The binder covered a patch of the ribosomal silencing factor RsfS made up of a largely hydrophobic sheet face, its acidic edge, and the neighbouring loops and helical segments.

Target sequence: MDTKEQAHLIAKALSSKKGLDVEVIKISDVSVLADYIVIATGTSSTHVKALADEVEYQLDEAGFSVSHVEGHRGNGWILLDYIDIIVHVFDDKSREYYNLERLWEDGTVVKFDDVD

The 66-residue minibinder, two helices joined by a loop, started as: SEAERLAAIDEMAKSQEKVIPALKEFVARGKKNPDPDEGDASTLDYMDTVLPEKAIEGLAALKALQ

Predicted complex (target, then binder):
Amino acid sequence: MDTKEQAHLIAKALSSKKGLDVEVIKISDVSVLADYIVIATGTSSTHVKALADEVEYQLDEAGFSVSHVEGHRGNGWILLDYIDIIVHVFDDKSREYYNLERLWEDGTVVKFDDVD
Amino acid sequence: SEAERLAAIDEMAKSQEKVIPALKEFVARGKKNPDPDEGDASTLDYMDTVLPEKAIEGLAALKALQ
Repeated sequence: MDTKEQAHLIAKALSSKKGLDVEVIKISDVSVLADYIVIATGTSSTHVKALADEVEYQLDEAGFSVSHVEGHRGNGWILLDYIDIIVHVFDDKSREYYNLERLWEDGTVVKFDDVD
Repeated sequence: SEAERLAAIDEMAKSQEKVIPALKEFVARGKKNPDPDEGDASTLDYMDTVLPEKAIEGLAALKALQ
């Protein structure tokens, strides 16, 4: 499974648990930091945690372990580092304030037909 | 070709040099959040240390290939 296919699986996992504004940004052309950034919004800290848990579950089932996690239950921002993919799950307040999309505005937005 | 490969490495190195300060600026703005969640400080610290270190190491590796 290449990194684009992993990003697709992550986006599907987020969508399957009703993640909002799921966005996938290819950054491999502008940074060696990762190949993709995946961003989603949860409606509460409980929903944010559930979204992150579903990503971990789906990726573990596919044979991919998370390298590092920032944030925990009760937080409005959880970061999952999959080495070549960085996943950010925000609540609405944090998504708006931190505006992570601006950091990666030179990346390429990727659309998947079965995600939103 | 070898020339095309070296040009691509050079373009990535230039792009990476711009990404490092952009990431630092993102973290600096994030630290001004007047109402952060408890875990935000740790997440911003990760964004300010580990991710820039990956970028710096990647840039050094790209330059070594040149």

All structures and binding effects here are computed estimates, which only experiments could confirm. Each round made swaps in the parent, the best binder so far.

## Round 1: S42E

Binder S42, in helix 2, hydrogen-bonded to target E70. Swapping it for glutamate left predicted binding about the same, so the parent stayed. E42 formed a salt bridge with target R73 instead, apparently an even trade.

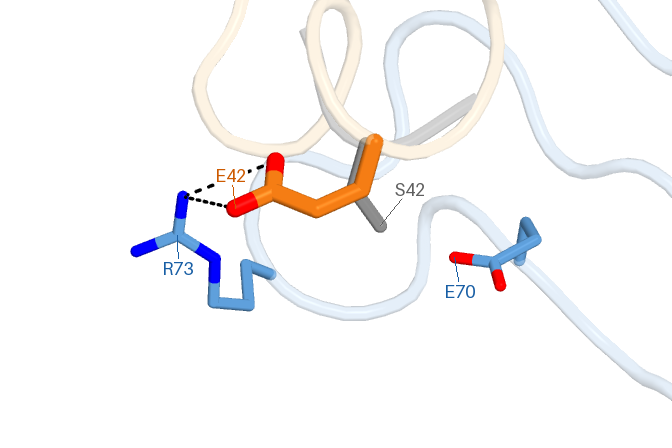
S42E near target E70 and R73, with the old side chain gray, the new one orange and target residues blue. Throughout, dashed lines are the polar contacts of just the one model drawn; the text goes by what most predictions agree on, which may be fewer bonds.

## Round 2: Y46N

Binder Y46 lay across target H68, E70, L79 and D81, hydrogen-bonding to the last. With asparagine there, the design was predicted to bind much more weakly. No reliable complex emerged; the small amide probably could not replace the ring's area and reach.

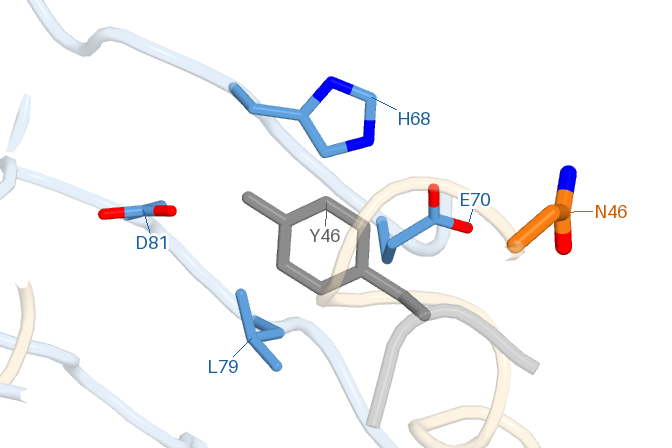
Y46N overlaid on the parent's pose, with target H68, E70, L79 and D81.

## Round 3: R29W, L44F, A55Y

Binder R29 made a backbone hydrogen bond to target Y97, while L44 rested on target W77 and A55 grazed target V32. The predicted effect of three aromatic swaps was strongly negative. The binder could not be placed confidently; crowding was plausible, but no single swap could be blamed.

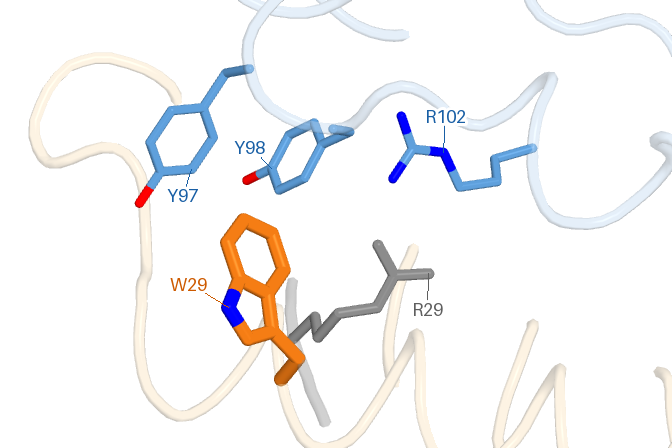
R29W beside target Y97, Y98 and R102.

## Round 4: M47W

Binder M47 nestled against target W77, L79 and H88. The tryptophan variant was predicted to bind more weakly. It kept those partners and added target L100 and L103, so more contact did not mean a better fit. Flexible methionine may have suited this space better.

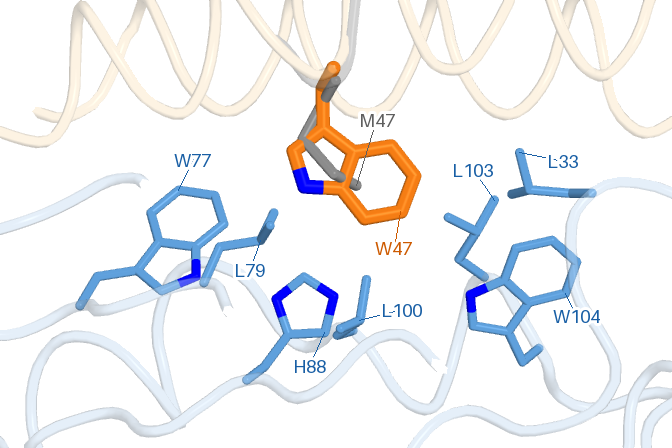
M47W among target W77, L79, H88, L100 and L103.

## Round 5: Q16Y, F26V

In helix 1, Q16 hydrogen-bonded to target S31 and the V32 backbone, and F26 sat among target W77, Y98, L100 and L103. Together, the swaps were predicted to weaken binding greatly. Y16 retained only packing with target V32, and V26 reached only target L100. Both losses may have mattered.

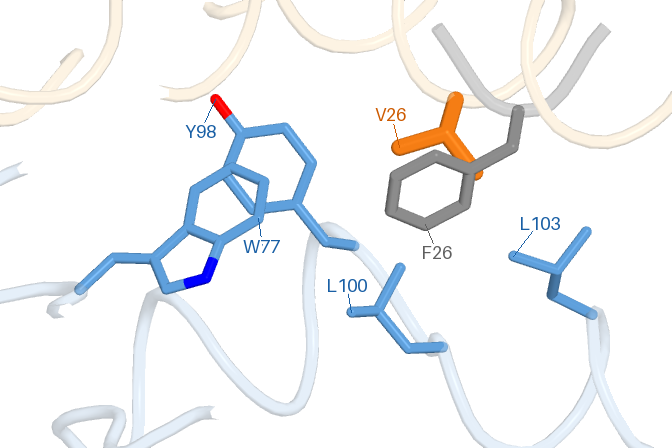
F26V facing target W77, Y98, L100 and L103.

## Round 6: P21A

Binder P21, within helix 1, had no consistent target contact. The alanine variant was predicted to bind more tightly and became the parent. A21 had no steady contact either, but binder S15 gained a hydrogen bond to the target V30 backbone. Proline interrupts helical hydrogen bonding, so alanine probably steadied the helix.

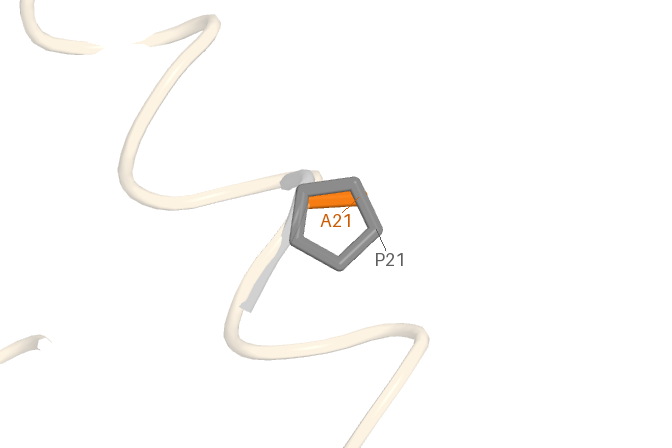
P21A, with no target residue close enough to draw.

## Round 7: K32M

Binder K32, at the end of helix 1, brushed target Y97. Methionine had a strongly negative predicted effect. No dependable binding arrangement was found, which so slight a contact did not explain.

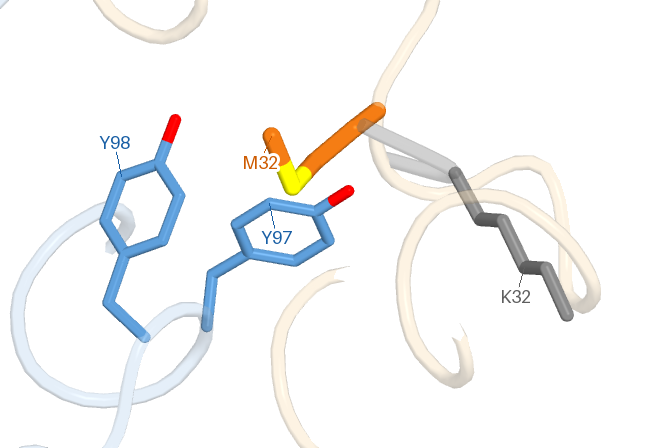
K32M near target Y97 and Y98.

## Round 8: R29F, T43I, K54Q

Binder R29 bonded through its backbone to target Y97, and T43 touched target E70, W77 and L79. Binder K54 salt-bridged target D81 and contacted L33 and the I83 backbone. The triple variant was predicted to bind more weakly. F29 leaned on target Y97 and I43 broadened its contacts, but Q54 hardly reached target D81. The lost salt bridge was one plausible cause.

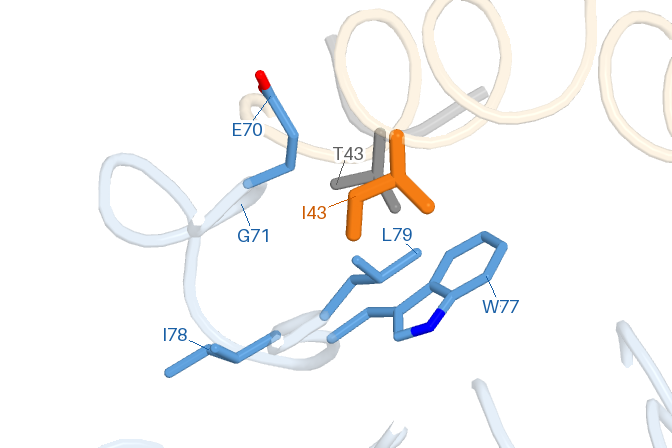
T43I with target E70, G71, W77, I78 and L79.

## Round 9: L51R, L62R

Binder L51 met target L33 and I86, while L62 met target V32. With two arginines, predicted binding was much weaker. No credible complex formed, perhaps because charges now faced hydrophobic surfaces.

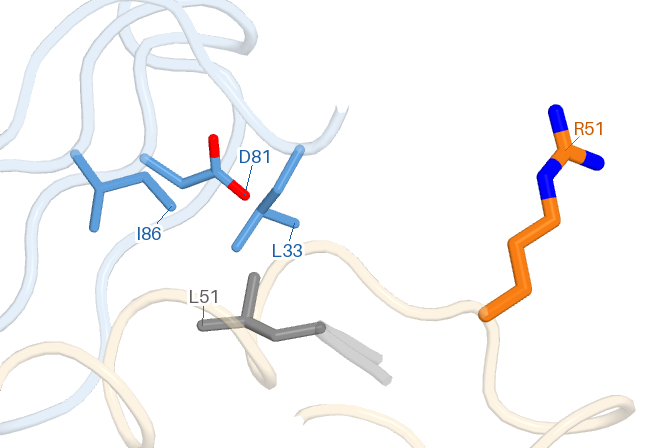
L51R overlaid on the parent's pose, with target L33, D81 and I86.

## Round 10: V19F, G58D

Binder V19 contacted target S31 and W104, and G58 skimmed target V32. The pair's predicted effect was strongly negative. F19 kept only target W104, D58 gained nothing, and both helices lost packing elsewhere. Either the bulk or the charge could have disturbed the fit.

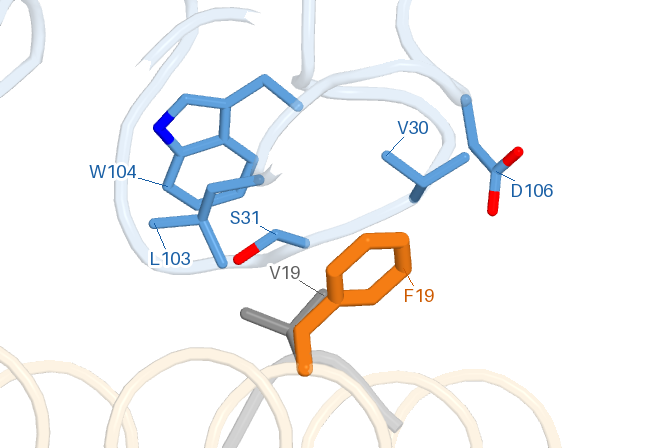
V19F near target V30, S31, L103 and W104.

## Round 11: T43I

Binder T43, against target E70, W77 and L79, was now swapped alone. The predicted effect was neutral, and the parent stayed. I43 added target G71 and I78, but losses elsewhere, including binder M47 against target L79, may have offset this. Round 8's decline therefore probably involved its other swaps.

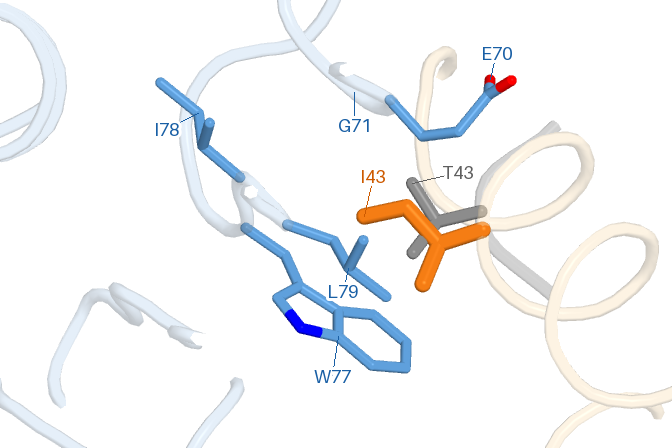
T43I against target E70, G71, W77, I78 and L79.

## Round 12: T43V, L62Y

Binder T43 faced the same three sheet residues, and L62 lay against target V32. This variant was predicted to bind more tightly, and both swaps were carried forward. Each position kept its partners, while binder Q16 gained a hydrogen bond to the target V30 backbone. Valine, shaped like threonine but nonpolar, may have suited target W77 and L79, though neither swap was tested alone.

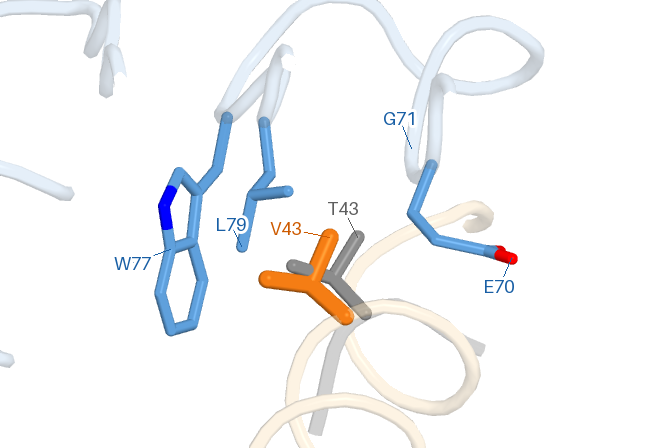
T43V beside target E70, G71, W77 and L79.

## Round 13: Q16L, A22V, D40F

Binder Q16 hydrogen-bonded to target V30, S31 and V32, and A22 grazed target L103. Binder D40 touched target W77 and hydrogen-bonded to Y98. Predicted binding fell sharply with these swaps. L16 kept only target V32, V22 remained marginal, and F40 lay on target G76, W77 and Y98. Hydrophobic contact apparently could not repay the missing hydrogen bonds.

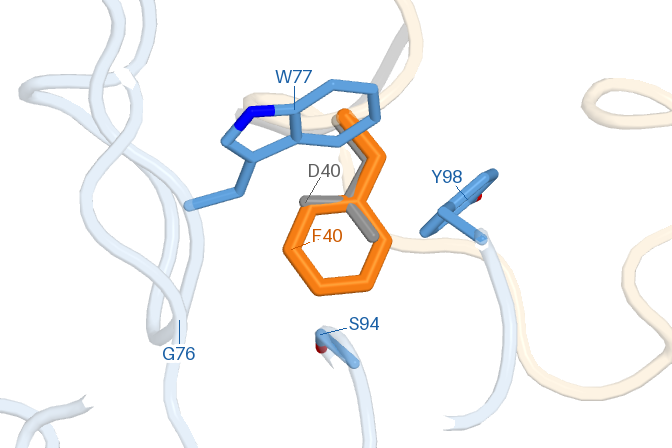
D40F near target G76, W77, S94 and Y98.

## Round 14: S42A, V43I

Binder S42 hydrogen-bonded to target E70, and V43 contacted target E70, W77 and L79. Predicted binding was essentially unchanged, so neither swap was kept. A42 gave up the bond while I43 added target G71 and I78, possibly balancing it.

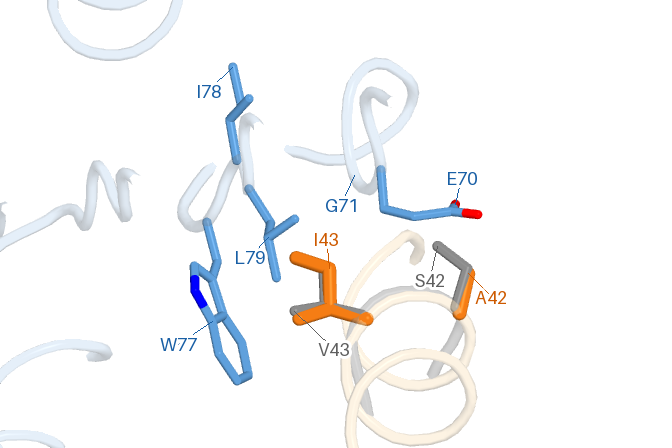
V43I and S42A with target E70, G71, W77, I78 and L79.

## Round 15: P36I, D37E, Y46R

In the binder's loop, P36 brushed target Y98 and D37 salt-bridged target K93. Binder Y46 covered target H68, E70, L79 and D81. The combined predicted effect was negative. I36 stayed peripheral, E37 lost the bridge, and R46 paired with target D81 but left L79. The new charge pair seemingly did not cover the losses.

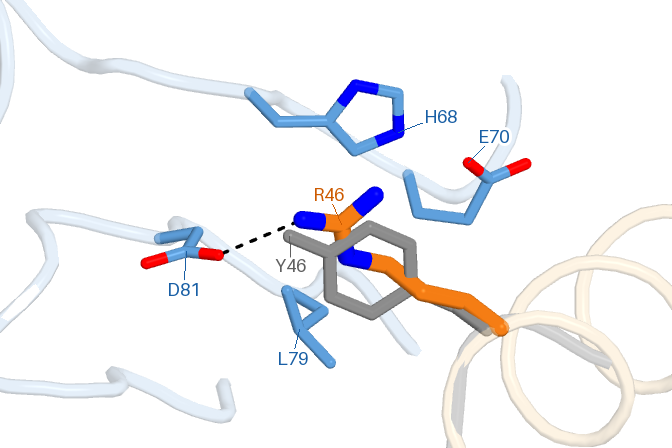
Y46R beside target H68, E70, L79 and D81.

## Round 16: E38P, K54R, Y62L

Binder E38, in the loop, lightly touched target R73 and G74; K54 engaged target L33, D81 and I83; and Y62 rested on target V32. The variant was predicted to bind more tightly and became the parent. P38 grazed target N75, R54 kept only the salt bridge to target D81, and the restored L62 still met target V32. Binder M12 regained target D29 and V30. Proline may have stiffened the loop, but the swaps' contributions could not be separated.

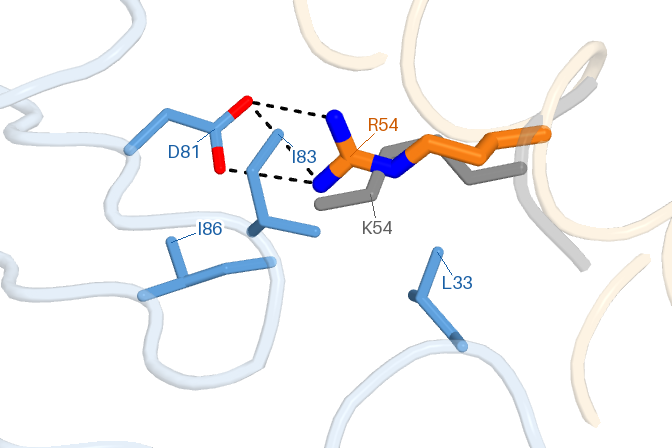
K54R near target L33, D81, I83 and I86.

## The design and its lessons

The best design came from round 16, carried P21A, E38P, T43V and K54R, and was predicted to bind much more tightly than the start, with a confidently modelled interface.

Final sequence: SEAERLAAIDEMAKSQEKVIAALKEFVARGKKNPDPDPGDASVLDYMDTVLPERAIEGLAALKALQ

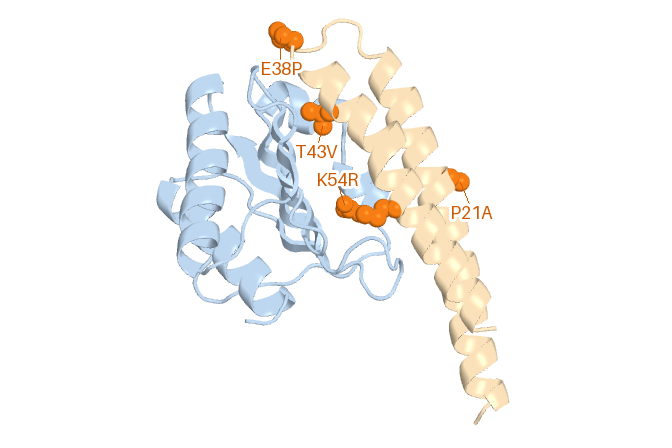
The final complex, with the target pale blue, the binder pale orange and side chains that differ from the start as orange spheres.

The predictions favor a closely fitted hydrophobic centre around target W77 and L79: an aromatic ring at binder position 26, compact valine at 43, tyrosine at 46 and flexible methionine at 47. Binder M12, V19, L51 and L62 extend that nonpolar surface. Around it, they favor hydrogen bonds from binder Q16 and D40, aspartate at 37 for target K93, and a positive side chain at 54 for target D81. Many of these preferences rest on combined swaps and remain inferences.

The predictions argue against proline at binder position 21, asparagine at 46, tryptophan at 47 and methionine at 32. More tentatively, they disfavor placing charges against hydrophobic patches or trading hydrogen bonds for bulk.